Scientist: The target is a VCBS repeat-containing protein from a Chitinophagaceae bacterium, possibly just one domain of it.

Target sequence: MIDARLNNNRVKGFSEQRLPESMYELFDFVDDNKQVKQLGRGDYYLIGKRYKISDNTIGLLMFGSDDKISTSSQLFVWDIKAGKIVQTVYLAASYGDEEGFSNAISYLEDVNGDKKMDIVNITCSSDYSSKKKYQVASTIYVFNGQRFIATKQKADLKKYPAQCK

Starting minibinder: MSEIEKFIEELIELARKGKLLEITRRLFRYQLTVDELPEILKGIKEVEEILKKKDEKMARDFQIMSAFILGDYIEKARKSQ

All structures and binding effects here are computational predictions, with no experimental measurements behind them.

What does F28L do, in the binder's second helix?

Colleague: It outperforms the starting design in silico and becomes the template. Phe28 packs against the target's Leu26 and Leu60 and makes a backbone hydrogen bond to its Arg50. Leu28 loses that bond but keeps the packing and adds the target's Trp78. Nearby, the binder's Arg29 leaves Trp78 and bonds to the target's Lys81 backbone, while the binder's Met65 loses touch with the target's Ile47. A smaller, branched side chain may fit this hydrophobic patch more comfortably than a rigid ring.

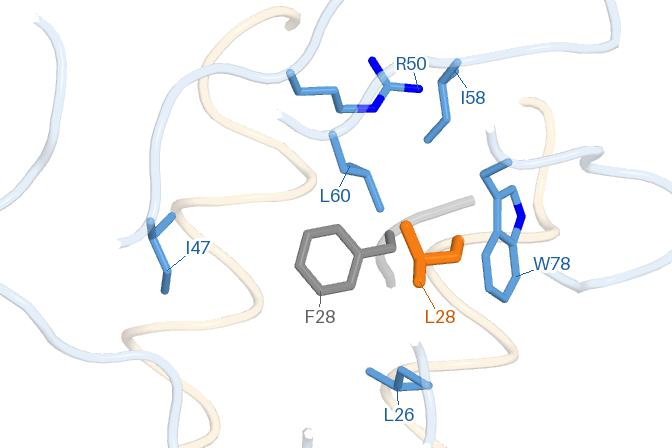
F28L near the target's Leu26, Leu60 and Trp78, with the old side chain in gray, the new one in orange and target residues in blue. In every panel, a dashed line is a polar contact in that particular model; only those that persist from model to model count as bonds in the text.

Scientist: And L28R, at the same position?

Colleague: That is strongly disfavored by the calculation, so Leu28 stays. The mutant has no reliably predicted binding pose, leaving no new contacts to read. Presumably a charged group is costly to bury among the target's Leu26, Leu60 and Trp78.

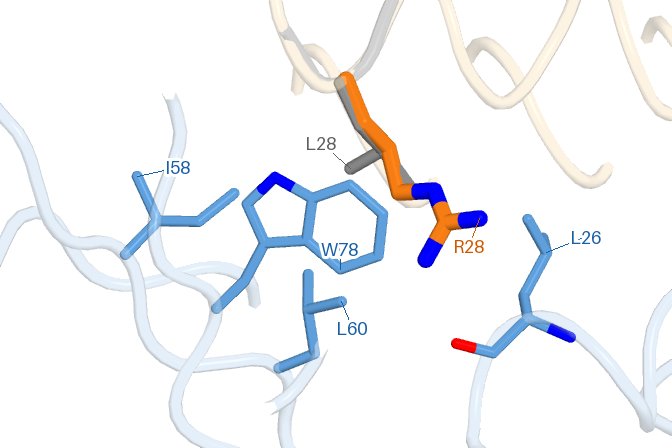
L28R laid onto the template's pose, beside the target's Leu26, Ile58, Leu60 and Trp78.

Scientist: How does L21E fare, earlier in that helix?

Colleague: It underperforms by a wide margin in silico and is dropped. Leu21 lies against the target's Met23, Glu25 and Leu26. Glutamate gives up that packing and brings a negative charge close to Glu25, and the template's salt bridge from binder Arg25 to target Glu25 also disappears. Repulsion and lost hydrophobic contact probably both contribute.

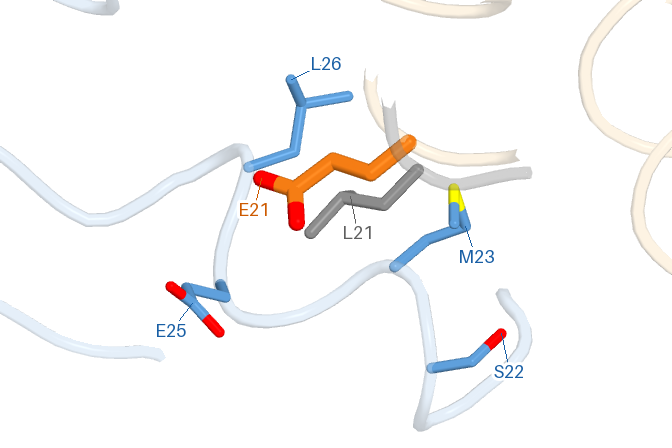
L21E with the target's Ser22, Met23, Glu25 and Leu26.

Scientist: What about F68L, in the fourth helix?

Colleague: The substitution is predicted to be deleterious, and the template keeps Phe68. The ring spans the target's Ile47, Gly48 and Leu60, whereas leucine reaches only Ile47. The binder's Leu28 also loses Leu60, and the salt bridge to the target's Glu25 goes, as does Arg29's bond to the target's Ile80 backbone. Glycine leaves an open surface on a strand, which a broad, flat ring likely covers better.

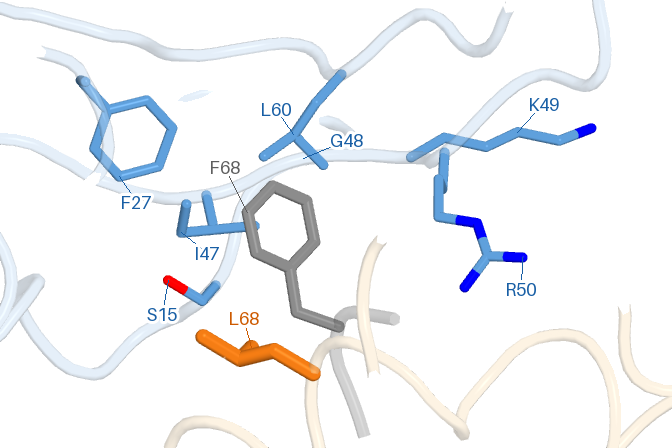
F68L with target residues including Ile47, Gly48, Lys49 and Leu60.

Scientist: What happens with I44V, in the third helix?

Colleague: The calculation favors it, so the template now carries F28L/I44V. Neither isoleucine nor valine makes a lasting contact with the target, and the contacts don't explain the gain. Removing a methyl group might adjust how the binder's helices pack together, but that is conjecture.

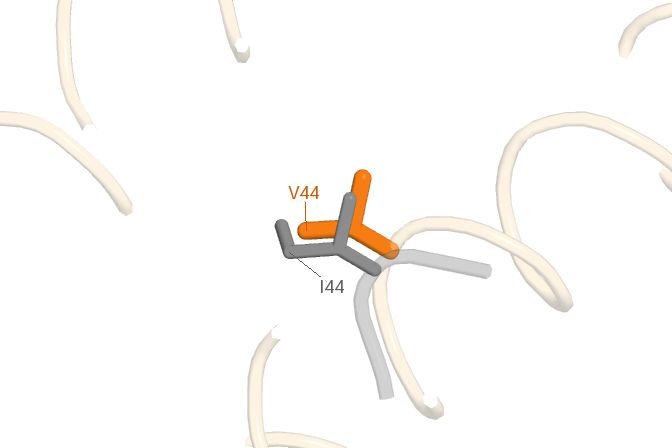
I44V, with no target residue near enough to be drawn.

Scientist: Back at position 21, how does L21A compare?

Colleague: This mutant underperforms the template in silico, and Leu21 is retained. Alanine still touches the target's Glu25 but cannot reach Met23 or Leu26. The binder's Met65 regains the target's Ile47, while Arg25 loses its salt bridge and Arg29 its bond to the target's Lys81. Taken with L21E, this suggests that leucine's hydrophobic bulk matters in itself, and that a negative charge adds a further penalty.

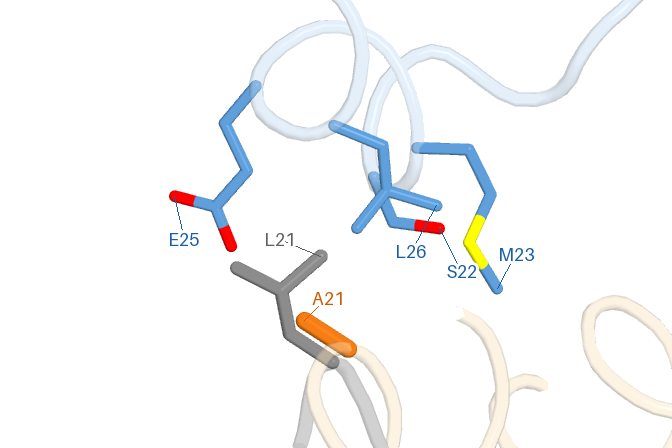
L21A beside the target's Ser22, Met23, Glu25 and Leu26.

Scientist: What is the prediction for M65L, in the fourth helix?

Colleague: Strongly deleterious, so it is not carried forward. Met65 rests on the target's Leu19 and Met23. Leucine keeps Met23 but trades Leu19 for Ile47, and the changes spread. The binder's Leu28 and Tyr30 gain backbone hydrogen bonds to the target's Arg50, and Phe68 picks up the target's Ser15. Meanwhile Arg29 loses its bonds to the target's Ile80 and Lys81, and Ile64 comes off the target's Pro20. The branched side chain may shift the binder into a less favorable seating, despite the new contacts.

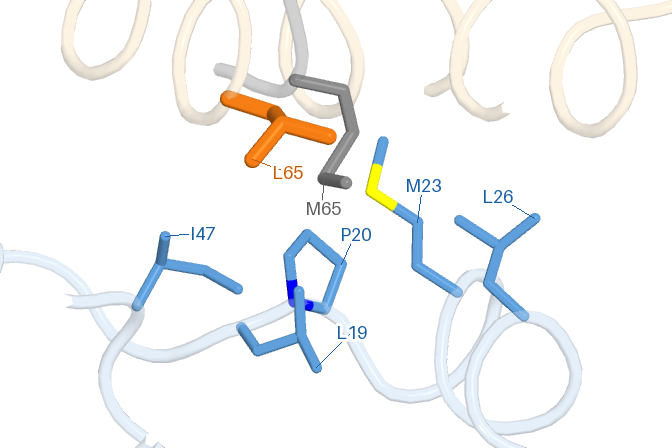
M65L among the target's Leu19, Pro20, Met23, Leu26 and Ile47.

Scientist: And with isoleucine there, M65I?

Colleague: It is disfavored by the calculation too, though less severely, and Met65 remains. Ile65 touches only the target's Met23. Both replacements are hydrophobic and both lose the target's Leu19, which suggests that the site needs the reach and flexibility of methionine's unbranched chain.

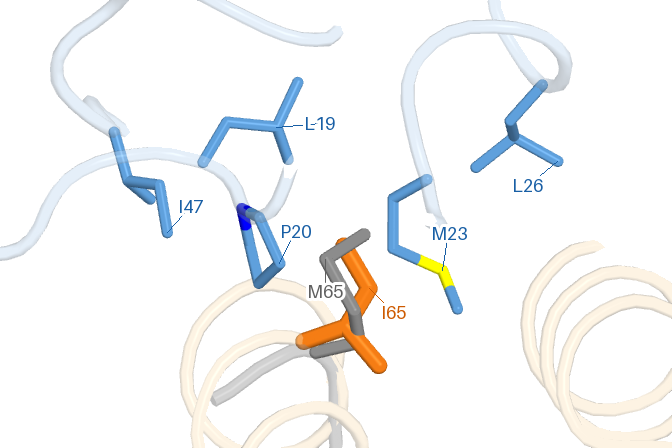
M65I with the target's Leu19, Pro20, Met23, Leu26 and Ile47.

Scientist: What comes of T24W, in the second helix?

Colleague: The mutant falls far short of the template in silico and is discarded. Thr24 sits against the target's Met23 and Leu26, and with tryptophan the prediction settles on no dependable pose. The likely reason is that there is too little room for an indole ring between the binder's helix and those residues.

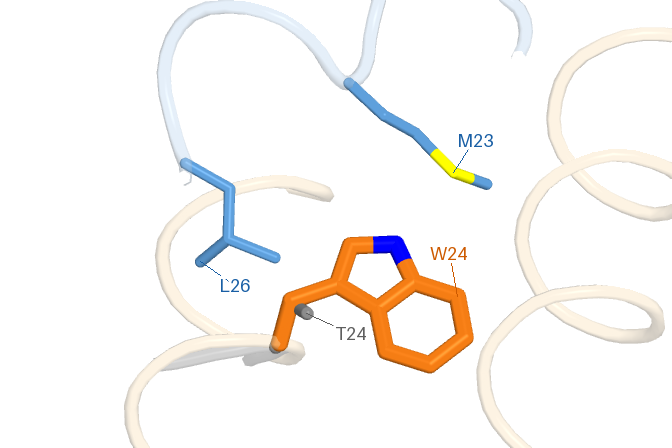
T24W next to the target's Met23 and Leu26.

Scientist: How about T24I?

Colleague: That is predicted to be neutral, and the template keeps threonine. Ile24 holds on to the target's Met23 but not Leu26. Isoleucine branches at the same carbon as threonine and is only modestly larger, so the position seems to care more about size than about having a hydroxyl group.

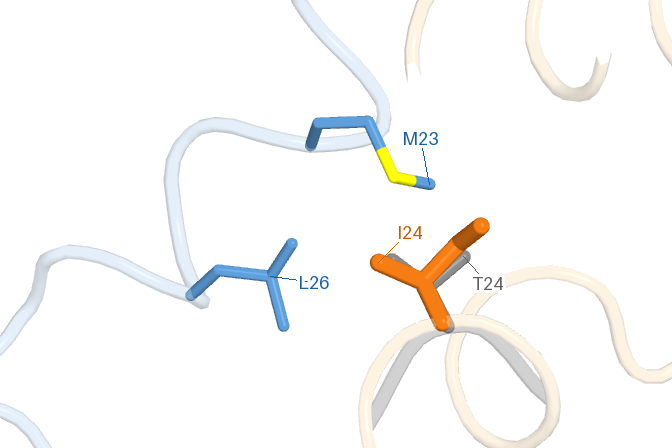
T24I alongside the target's Met23 and Leu26.

Scientist: Further along that helix, what does R29N do?

Colleague: It is predicted to be beneficial, making the template F28L/R29N/I44V. Arg29 hydrogen-bonds to the backbone of the target's Ile80 and Lys81 and lies against its Gly83. Asn29 instead hydrogen-bonds to the target's Trp78 and packs against Ile80. A short amide may be cheaper to hold in place than a long, flexible arginine, and it avoids a positive charge near the target's Lys81.

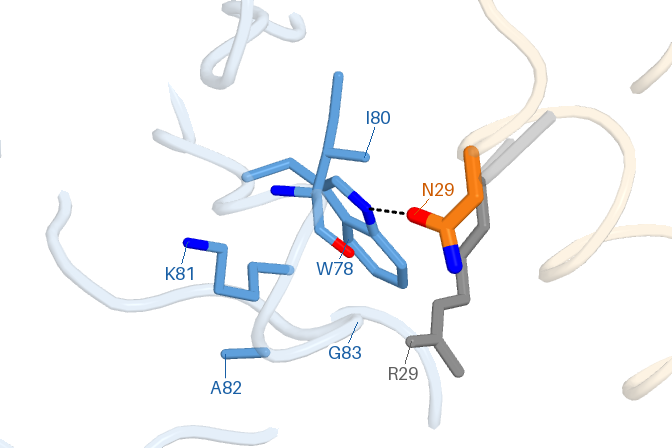
R29N with the target's Trp78, Ile80, Lys81, Ala82 and Gly83.

Scientist: And A67G, in the fourth helix?

Colleague: The calculation neither favors nor disfavors it, so Ala67 stays. Neither residue has a persistent contact with the target. The neighboring Phe68 gains contact with the target's Met62, with no evident benefit. Glycine generally destabilizes helices, but no net cost shows here.

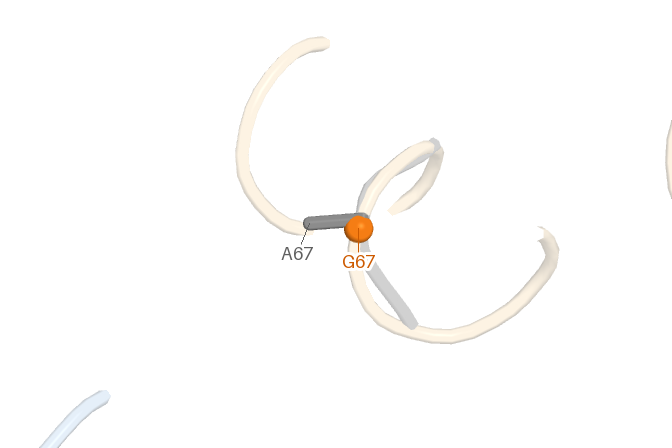
A67G, with no target residue within drawing range.

Scientist: What about E56P, in the same helix?

Colleague: It performs on a par with the template in silico and is not adopted. Position 56 makes no stable contact with the target as either glutamate or proline. Proline usually disrupts a helix, but it is often tolerated near the beginning of one, which may apply here.

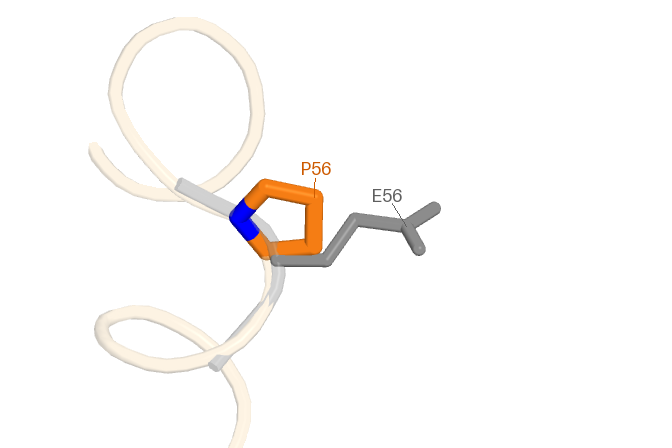
E56P, with no target residue close enough to show.

Scientist: How does L28R behave now that the template includes Asn29 and Val44?

Colleague: Again it is predicted to be strongly deleterious, and Leu28 is kept. Leucine in this template nestles against the target's Leu60 and Trp78, while the arginine mutant yields no trustworthy pose. Getting the same result in both backgrounds supports the idea that this patch needs a nonpolar side chain.

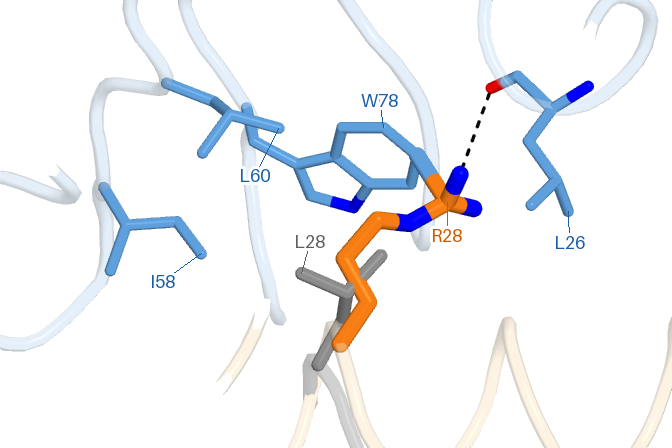
L28R near the target's Leu26, Ile58, Leu60 and Trp78.

Scientist: What does R25N give, in the second helix?

Colleague: Its predicted effect is neutral, leaving Arg25 in the template. Arginine forms the salt bridge with the target's Glu25 and packs against its Leu26 and Trp78. Asparagine keeps Trp78, gives up Glu25 and Leu26, and gains a hydrogen bond to the target's Gly83 backbone. The new bond may offset the losses, or the salt bridge may contribute little. Either way, losing that bridge is unlikely to be the whole explanation for L21E, L21A or F68L.

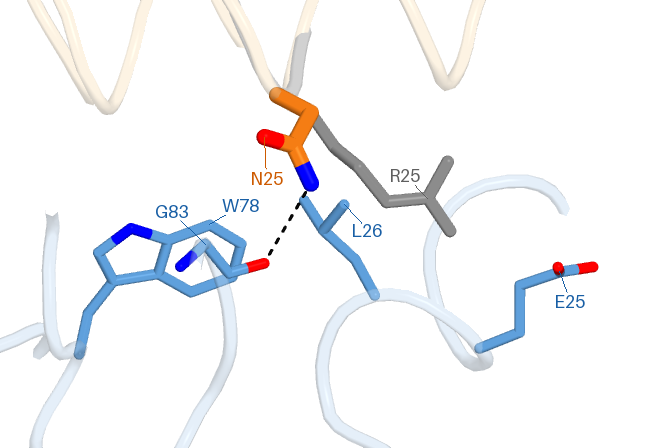
R25N with the target's Glu25, Leu26, Trp78 and Gly83.

Scientist: Which design comes out best overall?

Colleague: The one carrying F28L/R29N/I44V, which far outperforms the starting design in silico and has a confidently predicted interface.

Its sequence is: MSEIEKFIEELIELARKGKLLEITRRLLNYQLTVDELPEILKGVKEVEEILKKKDEKMARDFQIMSAFILGDYIEKARKSQ

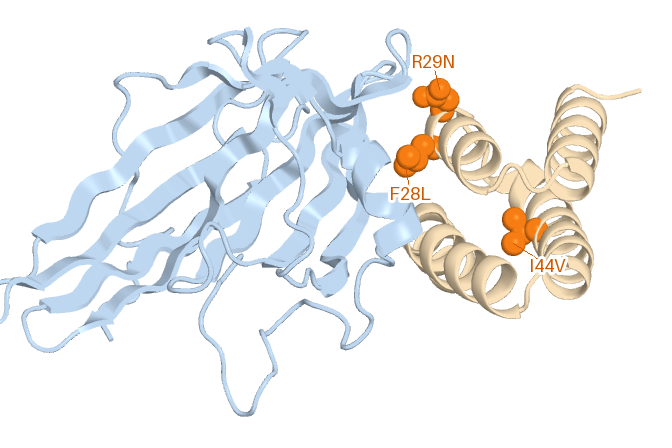
The final complex, with the target in pale blue, the binder in pale orange and the side chains that differ from the start as orange spheres.

Scientist: So what does this target want from a binder?

Colleague: The predictions favor well-fitted hydrophobic side chains on the binder's second and fourth helices. On the second, they favor Leu21 and a compact residue at 24 against the target's Met23 and Leu26, and Leu28 against its Leu60 and Trp78. On the fourth, they favor flexible Met65 reaching the target's Leu19 and Met23, and aromatic Phe68 across its Ile47, Gly48 and Leu60.

Among the polar positions, asparagine is preferred to arginine at 29, where it bonds to the target's Trp78, while 25 accepts either. Away from the interface, valine is favored at 44 for unclear reasons. Other modelled contacts are untested by substitution: the binder's Leu20 with the target's Met23, Gln31 with Asp55, Asp61 with Pro20 and Ser22, Ile64 with Gln17 and Pro20, Tyr73 with Arg50, and Glu75 with Lys49.

The calculations argue most strongly against arginine at 28, glutamate at 21, tryptophan at 24 and leucine at 65. They also disfavor isoleucine at 65 and shrinking the side chain at 21 or 68.